Researcher: The target is a GFA family protein from Alphaproteobacteria: MDLCGSYTGGCLCGAVRFRAIGEPVSVGWCHCSSCRKHTGAPASCFADYNRDNVEYTKGRPAYFQSSPGVMRGFCAVCGSTLTFEEAAATGMLFLHLGSFDDPSSFEPVTSSHAGERLPWMPA

The starting design is a 74-residue minibinder: QSLQEMVQEESRRIRKAIQAYFNGMMREAKEKGDKEAQKMVKQMYREFMQMHFGMAREAYYMAMEMDEMMEQQQ

Modelled complex:
């Protein structure tokens, strides 16, 4: 009955797939060094979801605990980075924007860790 | 049960209530074919959830500090 729409995504190889139901809580950039190290990209971008609205439709991520209370999800088969979650943001699941099949509808409006932003990043 | 766990448990209850409330509002807006109301419901949902997660984060850090203090006084 309640049709909020949904967005699909997954890893590069297709071993992990997800469906995010409805609107994200927010969409934003993160410039922290840990996100850079985990992804190999100069910045990360997330669609932030109430985790109760995200389901895995195939497989599940493997997880790396990068610090106390912080779990970073990735595909064990192909290495794609997929998720971020932390105990202080309990119940929120941060989905890497590049993992969505069609991320064009998500416009980032926030930036976190702006003080760690690389100086040559585009404006 | 630690204060950290109590905060997380209460946050889950609040998230469920917020979600159920806005799902109901969205269902009503769609049944009426009211596109403007649908946009408003989406915006309000984001604002309420962002406010909730901001408060929950603050409460979690306070609980963590208090749990640590109580363990040190054993």
């Amino acid at each position: 009955m309640d049709l909020c729409g949904s967005y699909t995504g997954g890893c590069l190889c297709g071993a992990v797939r997800f469906r995010a139901i409805g609107e994200p809580v927010s969409v934003g950039w993160c410039h922290c060094s840990s996100c850079r190290k985990h992804t190999g990209a100069p910045a990360s971008c997330f669609a932030d979801y109430n985790r109760d609205n995200v389901e895995y439709t195939k497989g599940r991520p493997a997880y790396f605990q990068s610090s106390p209370g912080v779990m970073r999800g990735f595909c064990a088969v192909c290495g794609s980075t997929l998720t971020f979650e932390e105990a202080a943001a309990t119940g929120m699941l941060f989905l890497h924007l590049g993992s969505f099949d069609d991320p064009s509808s998500f416009e980032p409006v926030t930036s976190s860790h702006a003080g760690e932003r690389l100086p040559w990043m585009p404006a | 049960q630690s204060l950290q766990e109590m905060v997380q448990e209460e946050s889950r209850r609040i998230r469920k209530a917020i979600q159920a409330y806005f799902n109901g509002m969205m269902r009503e807006a769609k049944e009426k074919g009211d596109k403007e109301a649908q946009k408003m419901v989406k915006q309000m949902y984001r604002e309420f959830m962002q406010m909730h997660f901001g408060m929950a984060r603050e409460a979690y850090y306070m609980a963590m500090e208090m749990d640590e203090m109580m363990e040190q006084q054993q």

Where do they meet?

Modeller: Binder helix 1 runs past the target's N-terminus and its N50, D52, N53 and T90. Helix 2 lies across target E23, V25 and the stretch from E86 to M92, which is mostly loop. All structures and binding effects here are computed, not measured. Each step mutates the best design so far, called the parent sequence.

Researcher: Binder M26, in helix 1, only grazes target D2. Could M26A give the binder a tighter hold?

Modeller: Yes, a tighter hold is predicted. A26 rests against target L3, although binder K42 loses its salt bridge to target E23. A small side chain may let the target's N-terminus settle closer. M26A enters the parent sequence.

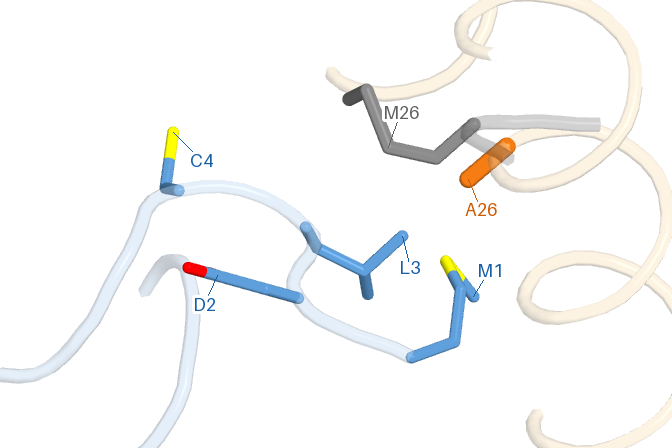
M26A beside target M1 to C4, with the old side chain gray, the new one orange and target residues blue. These views use one predicted model apiece and draw its polar contacts as dashes; the description keeps to bonds found in a majority of the models.

Researcher: Binder Q8 hydrogen-bonds to target T90 and the A87 backbone, while binder R13 and F48 have no lasting contacts. Say what Q8E/R13A/F48M does to the interaction.

Modeller: It loosens the modelled interaction. E8 still touches target T90 but loses both hydrogen bonds, and A13 and M48 stay off the target. Those bonds may matter, but no single mutation can be blamed.

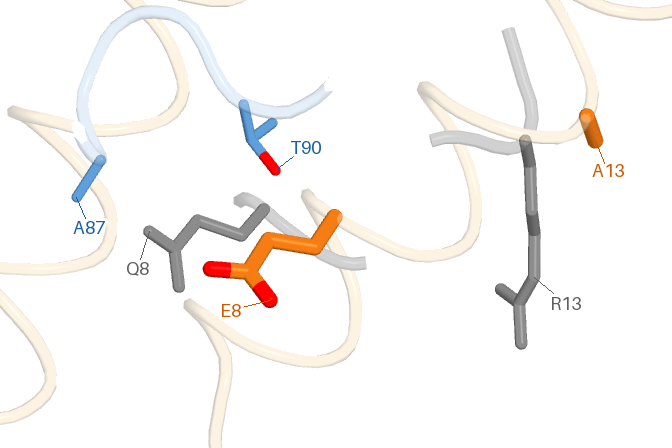
Q8E and R13A, with target A87 and T90.

Researcher: Binder F53, in helix 2, sits against target A89, G91 and M92. Up, down, or flat: binding after F53M?

Modeller: Sharply down, in the prediction. M53 keeps target A89 and M92 but loses G91. Glycine leaves the backbone exposed, and a flat ring probably covers it better than a flexible chain.

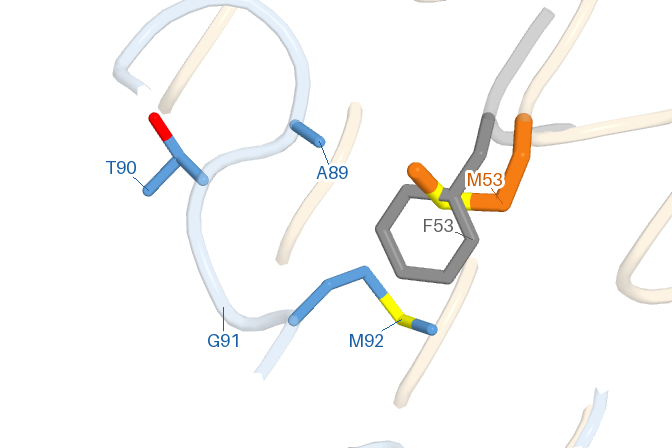
F53M, with target A89 to M92.

Researcher: Binder N23 touches target M1, R27 has no stable partner, and F53 covers the patch just described. Would N23Y/R27D/F53L make a stronger or weaker binder?

Modeller: Much weaker, as computed. Y23 meets target L3, D27 brushes target C4, and L53 retains only target M92. Binder R15 also loses its salt bridge. Removing the ring plausibly hurts again, though the other mutations may contribute.

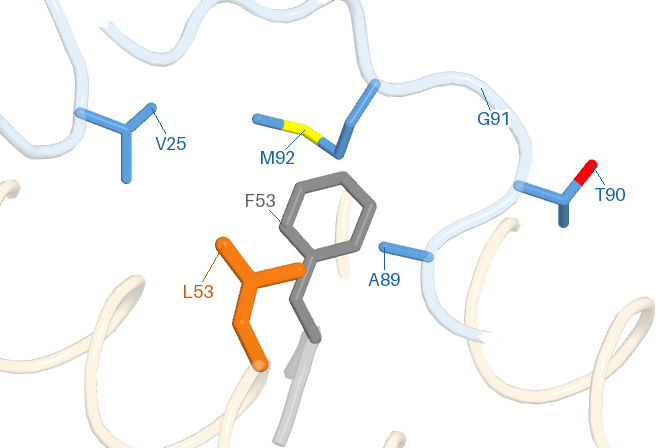
F53L, with target V25 and A89 to M92.

Researcher: Binder Y45, in helix 2, leans on target V25. Is Y45W likely to gain or lose affinity?

Modeller: It is predicted to lose affinity. W45 spreads over target L3, E23, P24 and V25, but binder Q8, K16 and Q19 each lose a polar contact. The larger ring may shift helix 1 away from its partners.

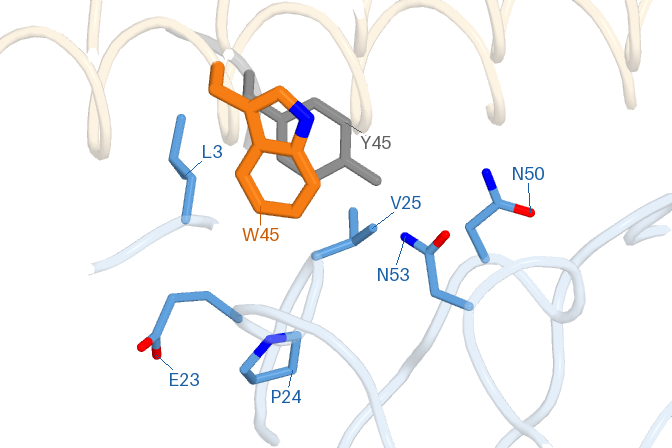
Y45W, with target L3, E23 to V25, N50 and N53.

Researcher: Binder A26 touches target L3, and binder K42 touches target C4 and E23. Could A26V/K42R tighten the hold?

Modeller: No, a looser hold is expected. V26 still meets target L3 and R42 forms a salt bridge with target E23, while binder K16 loses its bridge to target D52. Valine may suit this helical spot less than alanine, but its effect isn't isolated.

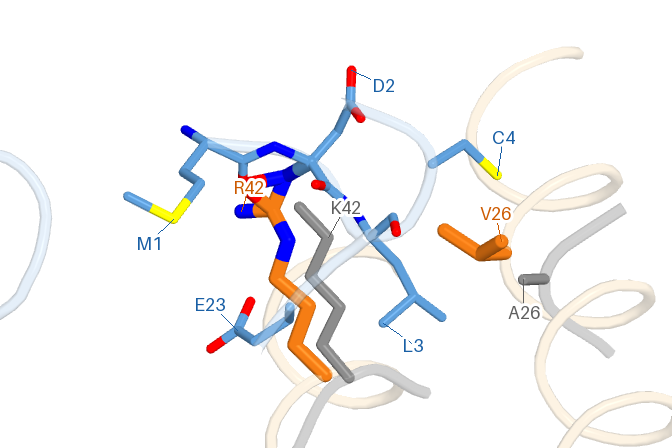
A26V and K42R, with target M1 to C4 and E23.

Researcher: Binder S11 skims target T90, M49 contacts target V25 and N50, and Y60 covers target A87 and A88. What does S11Y/M49H/Y60F do to the interaction?

Modeller: It greatly loosens the predicted interaction, leaving no reliable placement for the binder. Added bulk at 11, polarity at 49 or the missing hydroxyl at 60 could each be responsible.

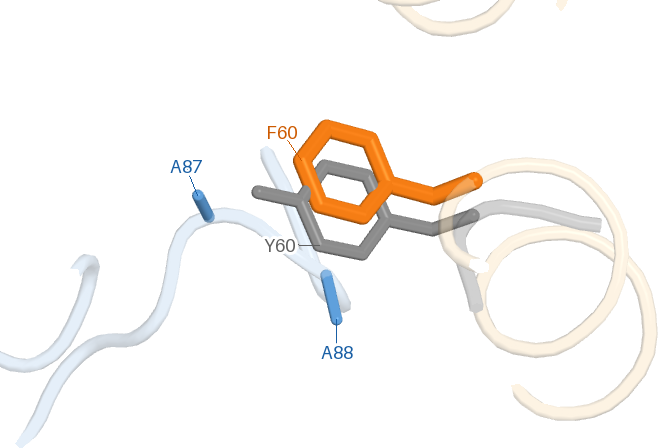
Y60F, with target A87 and A88.

Researcher: Binder Q8 bonds to target A87 and T90, R27 lacks a regular partner, and R57 forms a salt bridge with target E86. Is binding up, down, or flat after Q8H/R27K/R57P?

Modeller: Far down, by prediction, and the binder's position becomes uncertain. Proline cannot keep the salt bridge and tends to break helices, so R57P is a reasonable suspect among the three.

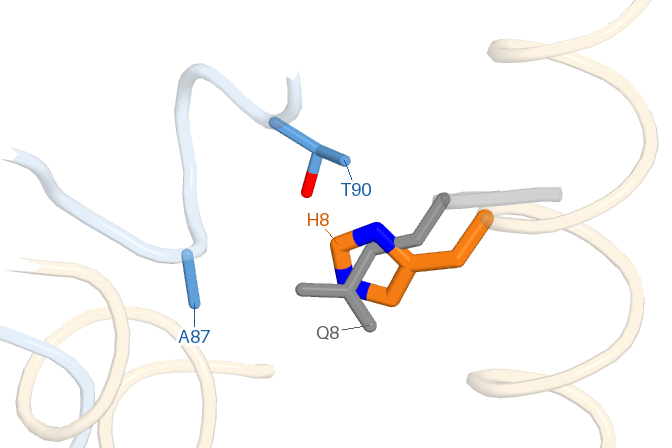
Q8H laid onto the parent's pose, with target A87 and T90.

Researcher: Binder Y60, in helix 2, lies on target A87 and A88. Would you call Y60R stronger or weaker?

Modeller: Much weaker in the model, with no dependable bound arrangement. Two alanines offer a small nonpolar surface, which probably suits a ring better than a long, charged side chain.

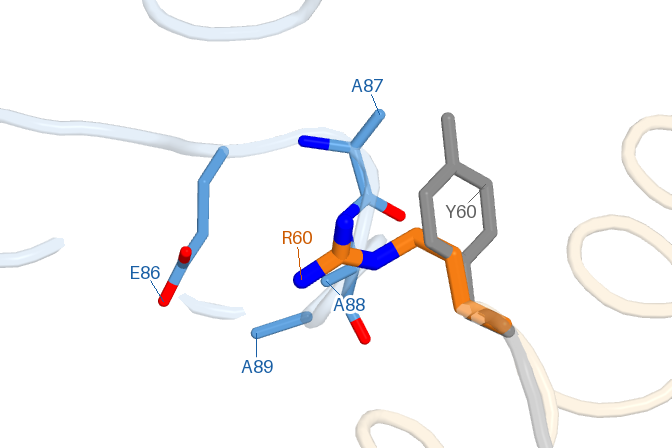
Y60R laid onto the parent's pose, with target E86 to A89.

Researcher: Binder R15, in helix 1, hydrogen-bonds to target N50, touches G91 and pairs with D52's charge. Assess whether R15Y gains or loses affinity.

Modeller: A large loss is predicted. Y15 lies against target N50, T90 and G91, but the hydrogen bond and salt bridge are gone. Packing apparently cannot replace them.

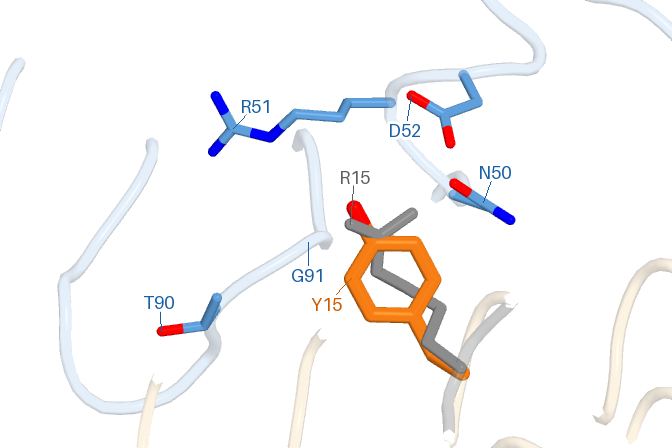
R15Y, with target N50 to D52, T90 and G91.

Researcher: In binder helix 1, S11 hardly reaches target T90 and G24 has no persistent contact. Could S11A/G24E give a tighter hold?

Modeller: Yes, the computed hold is tighter. Neither new residue steadily contacts the target, so direct contacts don't explain it, although binder F53 picks up target V25. Alanine and glutamate favor helices more than serine and glycine, so helix 1 may be steadier. Both join M26A in the parent sequence.

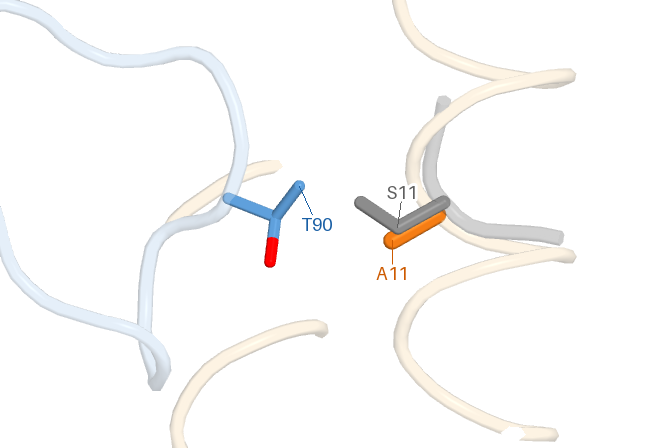
S11A, with target T90.

Researcher: Binder K30 has no settled contact, and A56 just brushes target A88. Say what K30R/A56G does to the interaction.

Modeller: It loosens the modelled interaction severely, and no trustworthy complex emerges. Glycine may destabilize helix 2 beside the target loop, though K30R could share the blame.

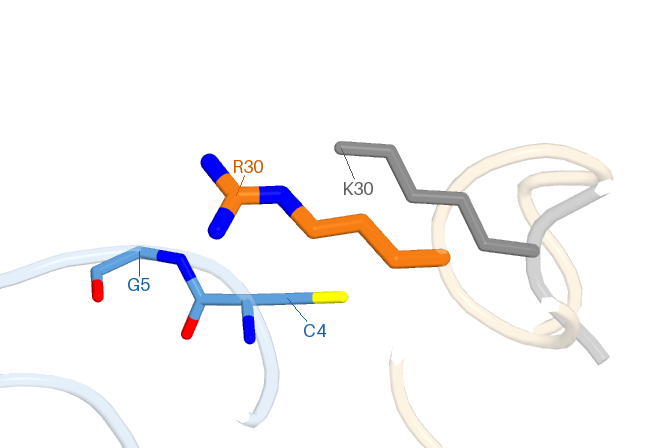
K30R laid onto the parent's pose, with target C4 and G5.

Researcher: Binder Q8 hydrogen-bonds to target A87 and T90, and binder Q19 to target N50 and N53. Up, down, or flat after Q8E/Q19N?

Modeller: Predicted binding is steeply down. E8 only grazes target T90, while N19 keeps both partners. Binder Q50 loses its packing with target S26, and F53 with target A89. The shorter asparagine might pull the binder out of position to keep its bonds, but the two mutations aren't separated here.

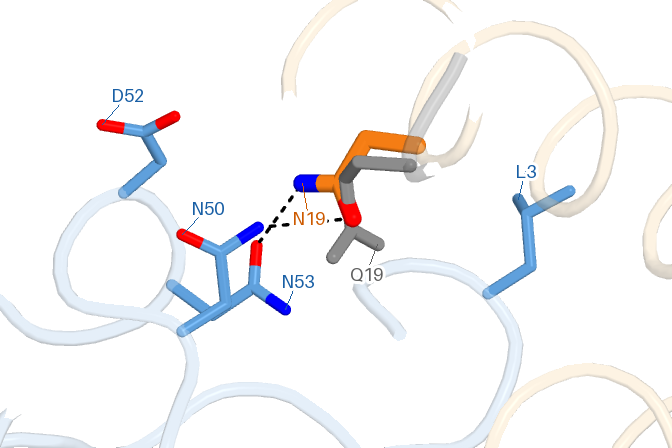
Q19N, with target L3, N50, D52 and N53.

Researcher: In this parent sequence, binder Y45 rests on target L3. If Y45V were made, would the binder be stronger or weaker?

Modeller: Far weaker, as predicted, with no clear docking position. Valine may be too short here. Since tryptophan also fares worse, the position seems to prefer something of tyrosine's size and shape.

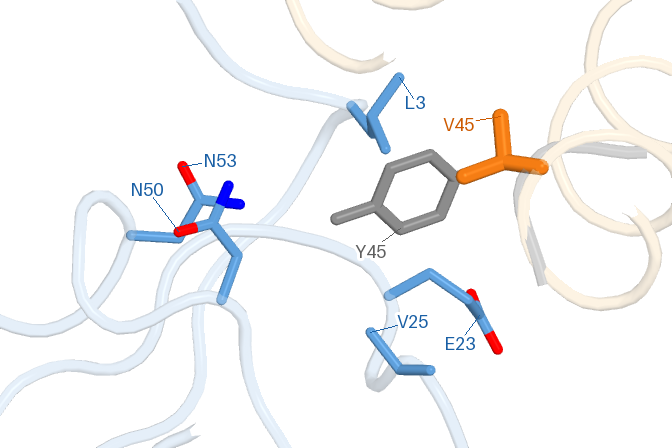
Y45V laid onto the parent's pose, with target L3, E23, V25, N50 and N53.

Researcher: Binder F53 now covers target V25, A89, G91 and M92, and Y60 covers target A87 and A88. Is F53M/Y60H likely to gain or lose affinity?

Modeller: It is expected to lose a great deal. M53 holds only target M92, and H60 touches target A87 and A89. This fits the earlier result for F53M alone, leaving histidine's share unclear.

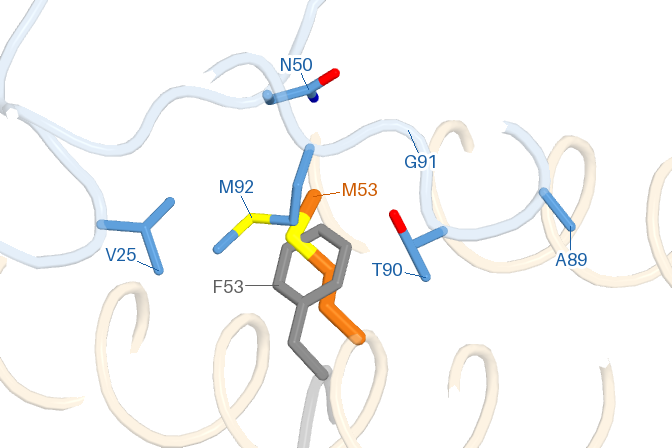
F53M, with target V25, N50 and A89 to M92.

Researcher: Binder K42 touches target E23. Binder Q50 lies against target V25 and S26, hydrogen-bonding to the V25 backbone. Could K42L/Q50E tighten the hold?

Modeller: No, the predicted hold stays similar. L42 still touches target E23, E50 bonds to target S26, and binder R46 gains contacts with target P24 and V25. The exchanges may roughly cancel. The parent sequence is unchanged.

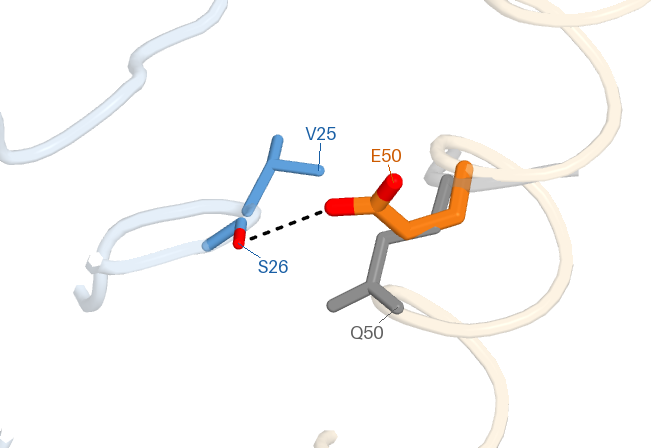
Q50E, with target V25 and S26.

Researcher: Binder Q8 bonds to target A87 and T90, K16 forms a salt bridge with target D52, and A56 skims target A88. What does Q8E/K16R/A56V do to the interaction?

Modeller: It tightens the computed interaction, and all three are kept. E8 touches target T90 without the hydrogen bonds, R16 preserves the bridge, and V56 lightly contacts target A88, A89 and T90. Q8E also appears in two poorer variants, so arginine's reach or valine's bulk seems the likelier benefit, though neither is isolated.

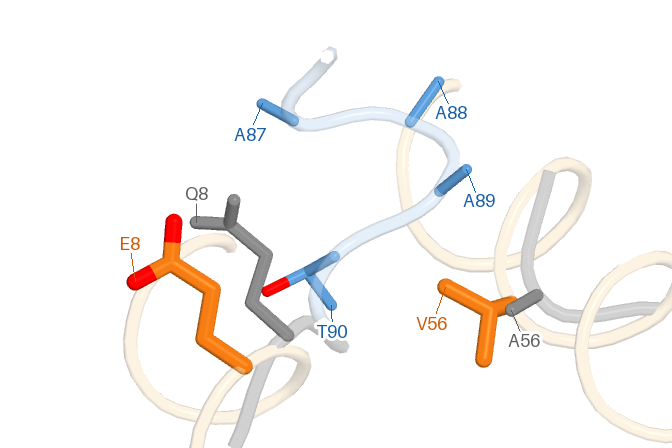
Q8E and A56V, with target A87 to T90.

Researcher: Which design comes out best overall?

Modeller: The one carrying Q8E/S11A/K16R/G24E/M26A/A56V, which is predicted to bind far better than the start and has a confidently modelled interface: QSLQEMVEEEARRIRRAIQAYFNEMAREAKEKGDKEAQKMVKQMYREFMQMHFGMVREAYYMAMEMDEMMEQQQ

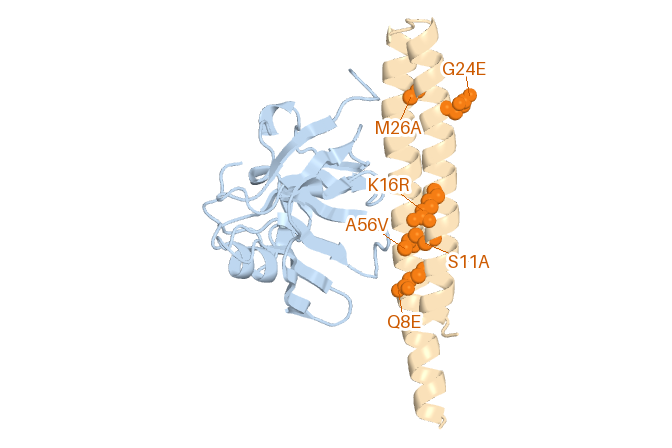
The final complex, with the target pale blue, the binder pale orange and side chains that differ from the start as orange spheres.

Researcher: What does this target want from a binder?

Modeller: On binder helix 2, the predictions favor aromatic rings: F53 over target G91 and M92, Y60 on target A87 and A88, and Y45 near target L3, E23 and V25. The best design also keeps M49 against target V25, and salt bridges from R46 and R57 to target E23 and E86, though their separate contributions are unknown.

On helix 1, they favor long polar side chains facing target N50, D52 and N53: most clearly R15, supported by Q19 and a positive residue at 16. They also favor a small alanine at 26 beside target L3, and probably helix-forming residues at 11 and 24. Binder positions 42 and 50 appear to tolerate some change.

They argue against giving up the rings at 53 or 60, resizing Y45, or trading R15's polar bonds for packing. More tentatively, they disfavor shortening Q19 and placing glycine or proline where helix 2 meets the target loop.